Design review of a nanobody against a DNA repair methyltransferase

The target is methylated-DNA--protein-cysteine methyltransferase from Methanocaldococcus jannaschii: MIIQIEEYFIGMIFKGNQLVRNTIPLRREEIFNFMDGEVVSNPEDEHLKVAEIILKLYFAEIDDKKVRELISYKLEVPEFTKKVLDIVKDIEFGKTLTYGDIAKKLNTSPRAVGMALKRNPLPLIIPCHRVVAKNSLGGYSYGLDKKKFILERERLNMVSFKFNKVY

The starting binder is a 120-residue nanobody: DVQLVESGGGLVQPGGSLRLSCAASGFTFSSYYMGWFRQAPGKEREFIGSISTSSGSTFYAVSEKGRFTISRDNSKNTLYLQMNSLRPEDTAVYYCAAWRIVDNEFTAYWGQGTLVTVSS

This is the structural model for those sequences.
Amino acid sequence: MIIQIEEYFIGMIFKGNQLVRNTIPLRREEIFNFMDGEVVSNPEDEHLKVAEIILKLYFAEIDDKKVRELISYKLEVPEFTKKVLDIVKDIEFGKTLTYGDIAKKLNTSPRAVGMALKRNPLPLIIPCHRVVAKNSLGGYSYGLDKKKFILERERLNMVSFKFNKVY
Amino acid sequence: DVQLVESGGGLVQPGGSLRLSCAASGFTFSSYYMGWFRQAPGKEREFIGSISTSSGSTFYAVSEKGRFTISRDNSKNTLYLQMNSLRPEDTAVYYCAAWRIVDNEFTAYWGQGTLVTVSS
């Protein structure tokens, strides 16, 4: 299904009540390059809530660790990909690891890590955008302009997550 | 010696405007993200918004649409908050903050605050 919120389109695939695949928020001219489907004119409340949460993640308005507690999702990927994505879940908001850092942890190559990250079915929820090359952004399925945008928003907003709880 | 010193607070009538300043010293100002927070009596500290290092990109809390504008002048090492259409609920101590991440290490500094009172 595809849900529109303002100018953004968010693709989602559910199995029962579990999210199994999503897109990042995309413009009308982009969304159908990443997911086939109809734009739902009257979405159910639970689907609209998930789409709103994905939009908040894109603008760095909510922590991905909290989202993984709020959303029912299922990670359907090969075992190696799951190991890579489990490390990615632990990368803190506003921080990064390199492909090499993850490769060392799993005793594998940076190229194998990169290929596994390309298979991430749950972008933003599992923050693969936080994995970069040593001297560059590396790659991103949605393009490097989107990766740069997400990372910059996280850095702009990380103080609100570190200090709002102190009171 | 890092210092962030807020100024420009005071008493203002509802509907009025104020411009707060935050003078920074003791660090490379252009290398830091900057932002504003406020704390009303008996309430938790509230994020207002932030501004990037040199690009001028801003981010505002959802609740603070259209009335407040954050800017910075890197040549003067100063952060600004323009507040318009002020209301009694904007009464708070306003704090300036600066932060950066280098090699995944988070560094942050806070000012002591400036009081804004919005009252008839």
């Amino acid at each position: 299904m595809i849900i529109q919120i303002e100018e953004y389109f968010i693709g989602m695939i559910f199995k029962g009540n579990q999210l199994v695949r999503n897109t990042i928020p995309l413009r009308r001219e982009e969304i159908f390059n990443f997911m086939d489907g109809e734009v739902v004119s009257n979405p159910e409340d639970e689907h609209l809530k998930v789409a709103e949460i994905i939009l908040k993640l894109y603008f760095a308005e909510i922590d991905d660790k909290k989202v993984r507690e709020l959303i029912s999702y299922k990670l359907e990927v090969p075992e190696f990909t799951k190991k890579v994505l489990d490390i990615v879940k632990d990368i803190e908001f506003g921080k990064t690891l390199t492909y090499g850092d993850i490769a060392k942890k799993l005793n594998t190559s940076p190229r194998a890590v990169g290929m596994a990250l390309k298979r991430n079915p749950l972008p933003l929820i599992i923050p693969c955008h936080r994995v970069v090359a040593k001297n560059s952004l590396g790659g991103y399925s949605y393009g490097l302009d989107k990766k740069k945008f997400i990372l910059e928003r996280e850095r702009l907003n990380m103080v609100s997550f570190k200090f709002n709880k102190v009171y | 010696d890092v210092q962030l010193v807020e100024s420009g607070g005071g008493l203002v009538q509802p509907g009025g405007s104020l411009r707060l300043s935050c003078a920074a010293s003791g660090f490379t100002f252009s290398s830091y993200y900057m932002g504003w927070f406020r704390q009303a009596p008996g309430k938790e500290r509230e994020f207002i918004g932030s501004i990037s290092t040199s690009s001028g990109s801003t981010f505002y809390a959802v609740s603070e649409k259209g009335r407040f504008t954050i800017s910075r002048d890197n040549s003067k090492n100063t952060l600004y908050l323009q507040m318009n259409s002020l209301r009694p609920e904007d009464t708070a101590v306003y704090y300036c903050a600066a932060w950066r991440i280098v090699d995944n290490e988070f560094t942050a500094y806070w000012g002591q605050g400036t009081l804004v009172t919005v009252s008839s």

The site is mainly a helical stretch of the target from Glu152 to Phe163, together with a loop around Lys95 and Thr96. At the start, the binder's Tyr33 in CDR1 and its CDR2 loop meet the Glu152 end of the stretch. CDR3 reaches the middle and the target loop, and framework residues cover the far end. Numbering is sequential along each chain and follows no antibody scheme. All structures and binding effects here come from computation rather than experiment.

Each mutant is compared with the baseline, the best design so far, and its edits are carried forward only if it improves on that design.

With S57E in CDR2 and F106L in CDR3, the binder is predicted to hold the target about as tightly as before, so neither edit is kept. Position 57 only grazes the target with either side chain. Leu106 still lies against target Met158 and Val159 but lacks the ring's reach to Lys162 and Phe163. New framework contacts may compensate.

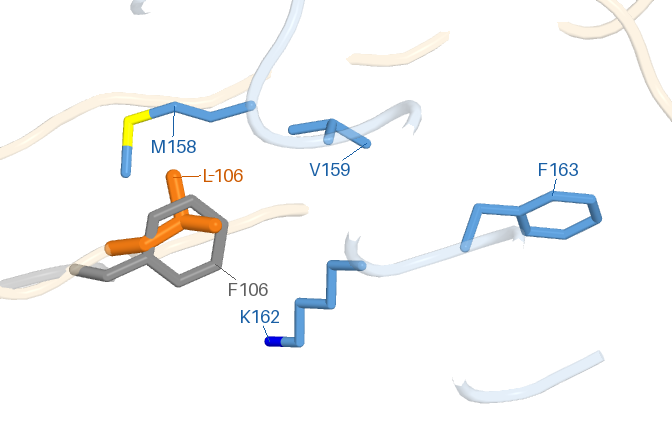
F106L is shown with target Met158, Val159, Lys162 and Phe163, with the old side chain gray, the new one orange and target residues blue. In every panel, a dashed line is a polar contact in that particular model; the description keeps to bonds found in a majority of the models.

As I read the prediction, I101V in CDR3 is a non-event for binding, and the baseline stands. Valine touches target Arg155 and Met158 just as isoleucine does, which suggests that the extra carbon is dispensable.

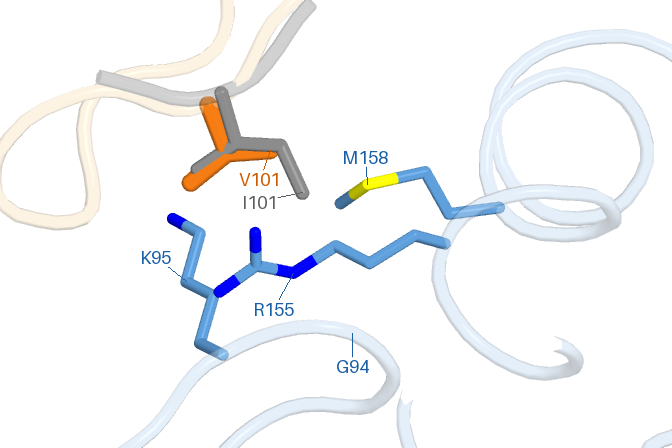
I101V is shown with target Gly94, Lys95, Arg155 and Met158.

The binder bearing Y33F is predicted to stick less well than the baseline and is dropped. Tyr33 rests against target Glu152, Arg155 and Leu156 and hydrogen-bonds to Glu152. Phenylalanine lacks the hydroxyl for that bond, a likely cause, though the mutant cannot be placed reliably enough to check.

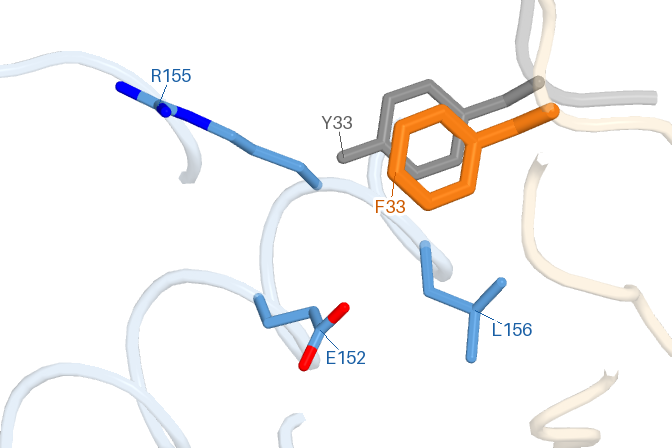
Y33F is shown with target Glu152, Arg155 and Leu156.

The F59S substitution in CDR2 enhances predicted affinity and joins the baseline. The old ring lies against target Glu61 and Asn157, whereas serine hydrogen-bonds to target Arg153 and Asn157. This polar patch seems better served by a small hydroxyl group than by a hydrophobic ring.

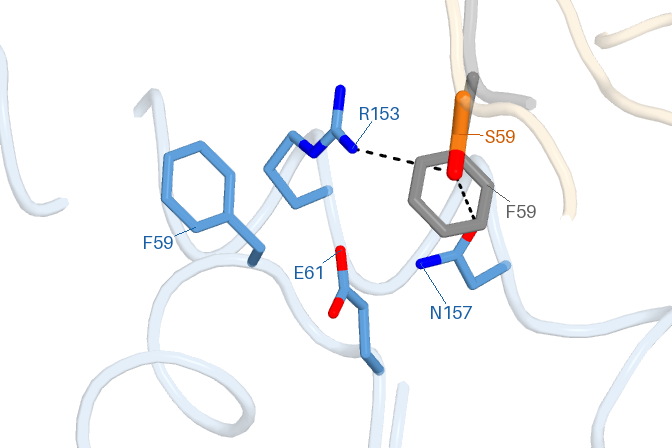
The binder's F59S is shown with the target's own Phe59, Glu61, Arg153 and Asn157.

Against this target, the S52M mutant in CDR2 is a worse predicted binder than the baseline and is set aside. Ser52 only brushes target Glu152 and Leu156. Methionine presses against Glu152, while hydrogen bonds from binder Ser59 to target Arg153 and from binder Asn104 to target Lys95 disappear. A greasy contact with an acid is probably poor compensation.

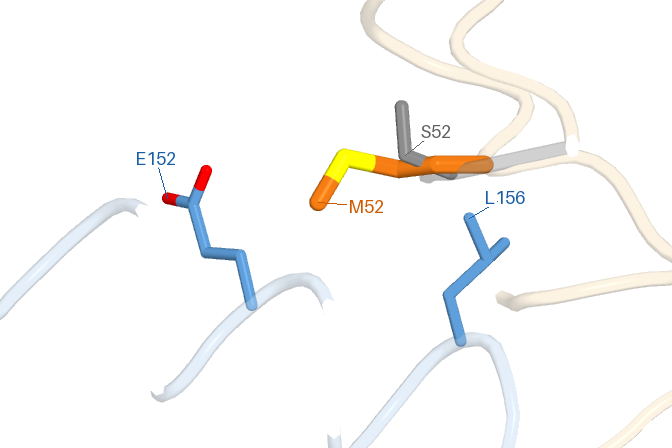
S52M is shown with target Glu152 and Leu156.

The mutant with I101T and F106L is expected to bind slightly less tightly than the baseline, which stays. Ile101 and Phe106 both sit firmly on target Met158, and the ring also meets Val159 and Lys162. Their smaller replacements only skim the surface. Thinner hydrophobic cover may explain the dip, but the two effects cannot be separated.

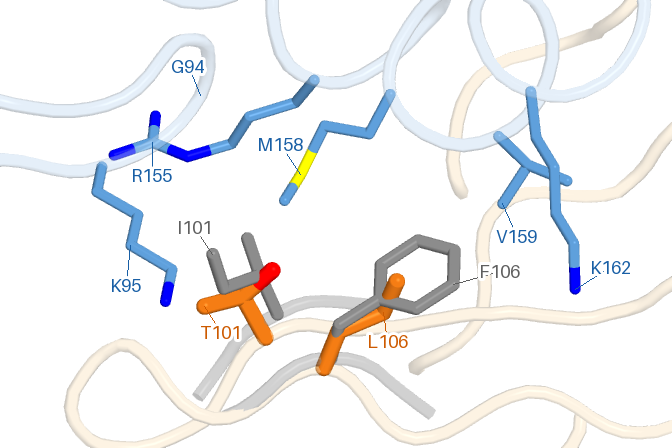
I101T and F106L are shown with target Lys95, Arg155, Met158, Val159 and Lys162.

With S50L in CDR2 and W99V in CDR3, the modelled binder holds the target far less tightly, and both edits are discarded. Ser50 and Trp99 hydrogen-bond to the target backbone at Leu156 and Arg155, respectively. Leucine and valine side chains cannot do this, and both settle against target Val159 in a shifted pose. The lost bonds may have held the binder in register, though either edit could dominate.

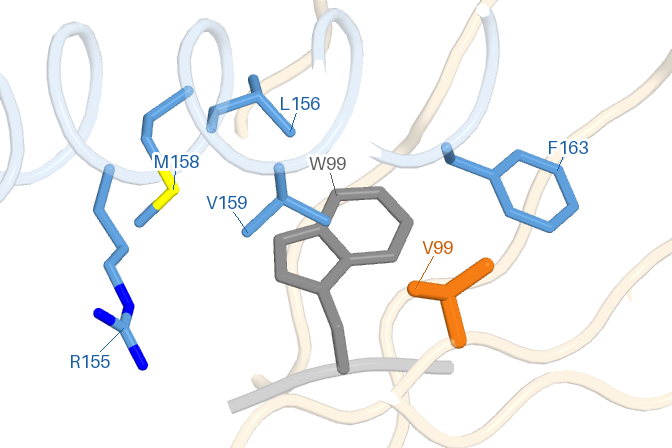
W99V is shown with target Arg155, Leu156, Met158, Val159 and Phe163.

The way I see it, I101V with A108E in CDR3 is a predicted gain for binding, and both enter the baseline. Ala108 has no steady contact, whereas Glu108 forms a salt bridge with target Lys162, which binder Phe106 stops touching. Val101 retains target Met158 and adds Arg155. Since I101V alone is neutral on the starting design, the salt bridge is the likelier cause.

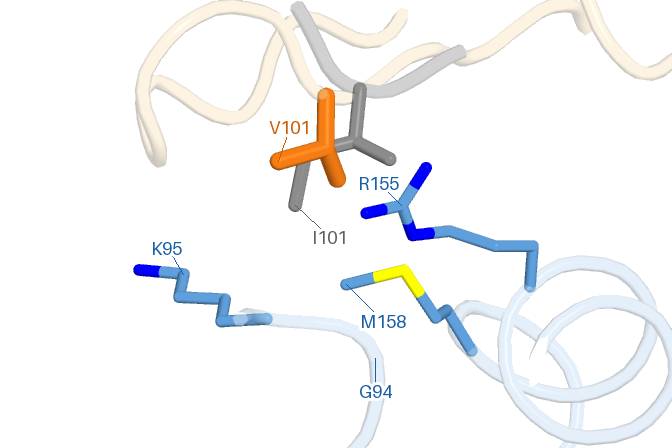
I101V is shown beside target Gly94, Lys95, Arg155 and Met158.

The binder bearing S52N is computed to stick less well than this baseline, so serine stays. Like serine, asparagine makes only glancing contact with target Glu152 and Leu156. Meanwhile, binder Tyr33 loses its hydrogen bond to Glu152 and binder Asn104 stops resting on target Lys95, which may account for the decline.

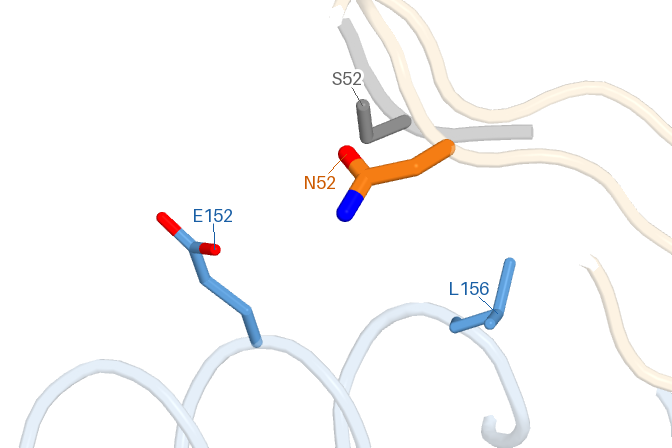
S52N is shown with target Glu152 and Leu156.

Together, the CDR2 substitutions G56S and S59F reduce predicted affinity and are not kept. Position 56 has no steady contact before or after. At 59, a hydrogen bond to target Asn157 gives way to ring contacts with Glu61, Asn157 and Ser160, and the backbone of binder Thr58 loses its bond to target Arg153. This fits the earlier preference for serine, although the pair does not isolate it.

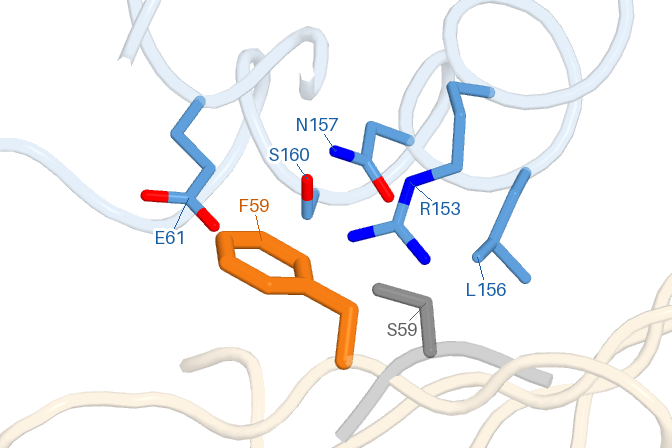
S59F is shown with target Glu61, Arg153, Leu156, Asn157 and Ser160.

For this target, the mutant with T53E and G56S in CDR2 is a better predicted binder and becomes the baseline. Neither old residue makes steady contact. Ser56 now grazes target Glu152, and Glu53 sits near that same acid, where like charges would ordinarily repel. The contacts do not explain the gain, and neither edit can be credited alone.

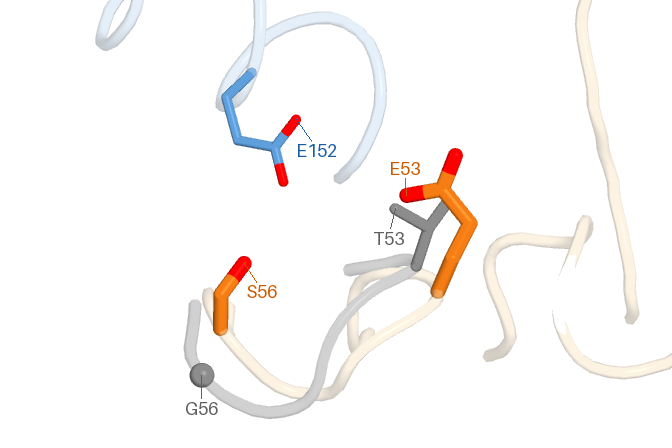
T53E and G56S are shown with target Glu152.

The mutant with S50M and T58E in CDR2 is expected to bind far less tightly than the baseline and is rejected. In the baseline, Ser50 bonds to the backbone of target Leu156, and the backbone of Thr58 bonds to target Arg153. The mutant has no dependable modelled position, but methionine lacks serine's hydroxyl, whereas glutamate could in principle preserve a backbone bond.

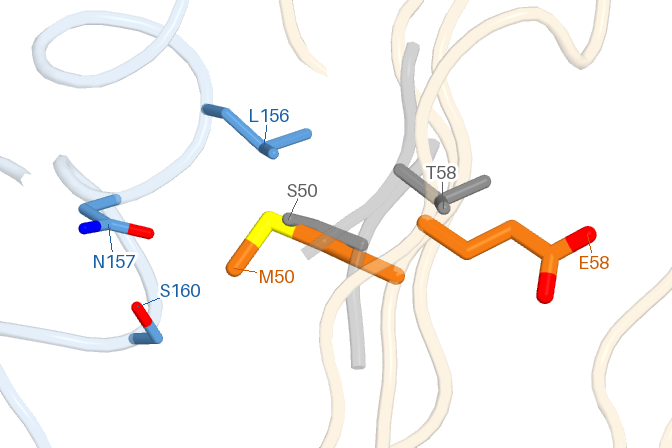
S50M and T58E are shown with target Leu156, Asn157 and Ser160.

With S59F alone, the binder is predicted to hold the target far less tightly, so Ser59 remains. Its hydrogen bonds to target Arg153 and Asn157 are replaced by a ring lying against those residues and Glu61. Binder Thr58 again loses its backbone bond to Arg153. This strengthens the inference that the patch rewards hydrogen bonding over hydrophobic bulk.

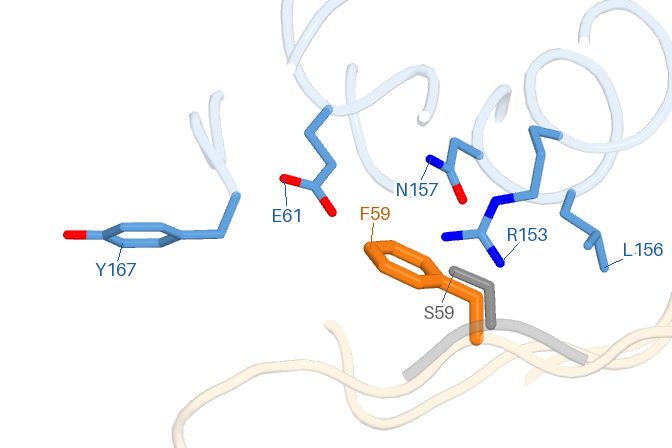
S59F is shown with target Glu61, Arg153, Leu156, Asn157 and Tyr167.

I read F106I with E108W as a loss for predicted binding, and the baseline is unchanged. Ile106 keeps target Met158 but exchanges Val159 for Lys95. Trp108 leans on target Phe163 and gives up the salt bridge to Lys162. Either the missing charge pair or the altered hydrophobic fit could be responsible.

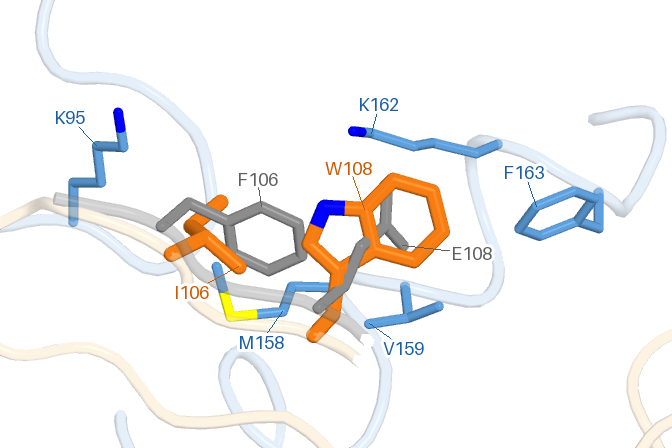
F106I and E108W are shown with target Lys95, Met158, Val159, Lys162 and Phe163.

The binder bearing S52N, now made on the current baseline, is predicted to stick slightly better, and the edit is kept. Where serine only brushes target Glu152, asparagine now rests against it and forms a hydrogen bond. The same edit is unfavorable before T53E and G56S arrive, so those neighbors may change how the loop presents the amide.

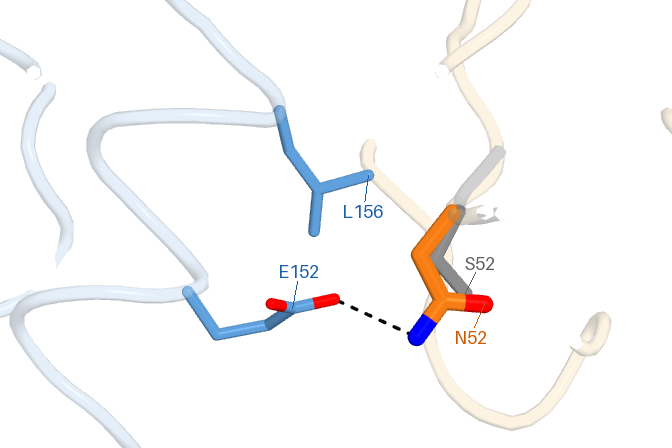
S52N is shown beside target Glu152 and Leu156.

The T58E substitution is about neutral for predicted affinity and is not adopted. The bond to target Arg153 uses the binder's backbone and survives the change of side chain. This points to S50M as the main problem in the earlier pair, although the baseline has since gained Asn52.

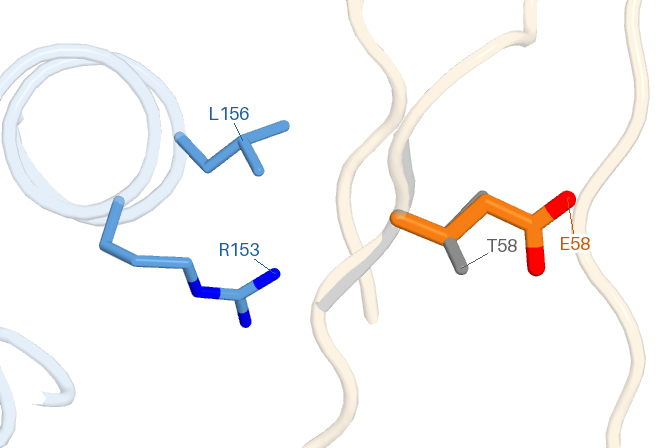
T58E is shown with target Arg153 and Leu156.

Toward the target, the N104E mutant in CDR3 is computed to be about as good a binder as the baseline, so Asn104 stays. Glutamate keeps the backbone bond to target Lys95, lies against Leu97 instead of Lys95, and loses the bond to the Thr96 backbone. Binder Asp103 gains a backbone bond to Thr96, which may even the exchange.

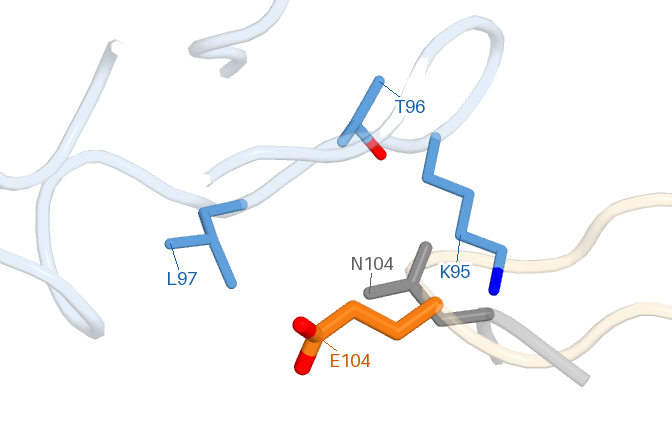
N104E is shown with target Lys95, Thr96 and Leu97.

The mutant with Y33W and S59E is expected to bind far less tightly than the baseline and is discarded. Its placement is too uncertain for new contacts to be read. Tryptophan removes the hydroxyl that bonds to target Glu152, and glutamate puts a longer, charged side chain where serine meets target Leu156 and Asn157. Either edit or both could be at fault.

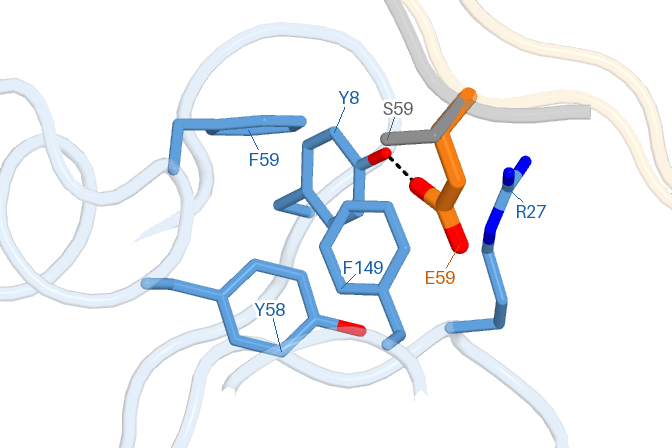
S59E is shown with the old binder laid onto the new pose, near target Tyr8, Arg27, Tyr58, Phe59 and Phe149.

The best design overall carries S52N, T53E, G56S, F59S, I101V and A108E. It has a confidently modelled interface and is predicted to bind far better than the start.

Its sequence is: DVQLVESGGGLVQPGGSLRLSCAASGFTFSSYYMGWFRQAPGKEREFIGSINESSSSTSYAVSEKGRFTISRDNSKNTLYLQMNSLRPEDTAVYYCAAWRVVDNEFTEYWGQGTLVTVSS

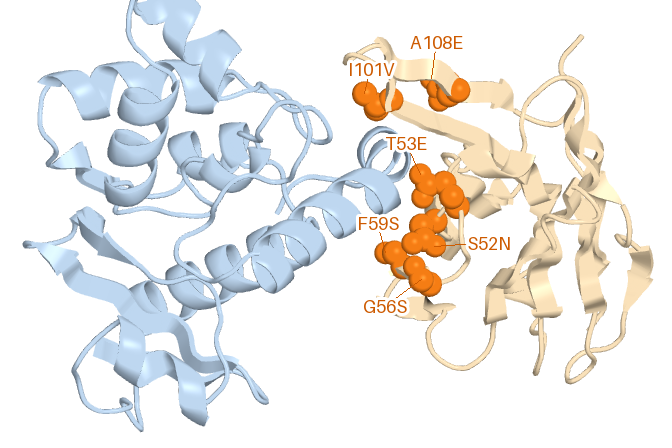
The whole final complex is shown with the target pale blue, the binder pale orange and the side chains that differ from the start as orange spheres.

The predictions favor a binder that meets the target's helical stretch with well-placed hydrogen bonds. On the binder, that means Tyr33 for target Glu152, Ser50 and Trp99 for the target backbone at Leu156 and Arg155, and a small polar serine at 59 for target Arg153 and Asn157. The evidence for Ser50 and Trp99 comes only from paired edits. Binder Glu53 and Ser56 help as a pair for reasons the contacts leave open, and Asn52 adds a little once they are present.

Farther along, the predictions favor hydrophobic cover for target Met158 and Val159, supplied by valine or isoleucine at binder position 101 and phenylalanine at 106, with an acid at 108 facing target Lys162. The binder's framework residues Phe37, Arg45, Phe47 and Trp110 complete this end of the interface but are untested. Binder positions 58 and 104, which bond through their backbones, accept glutamate without benefit. The changes to avoid in the binder are removal of the hydroxyl at 33, methionine at 52, phenylalanine at 59 and, probably, a bulky hydrophobic side chain at 50.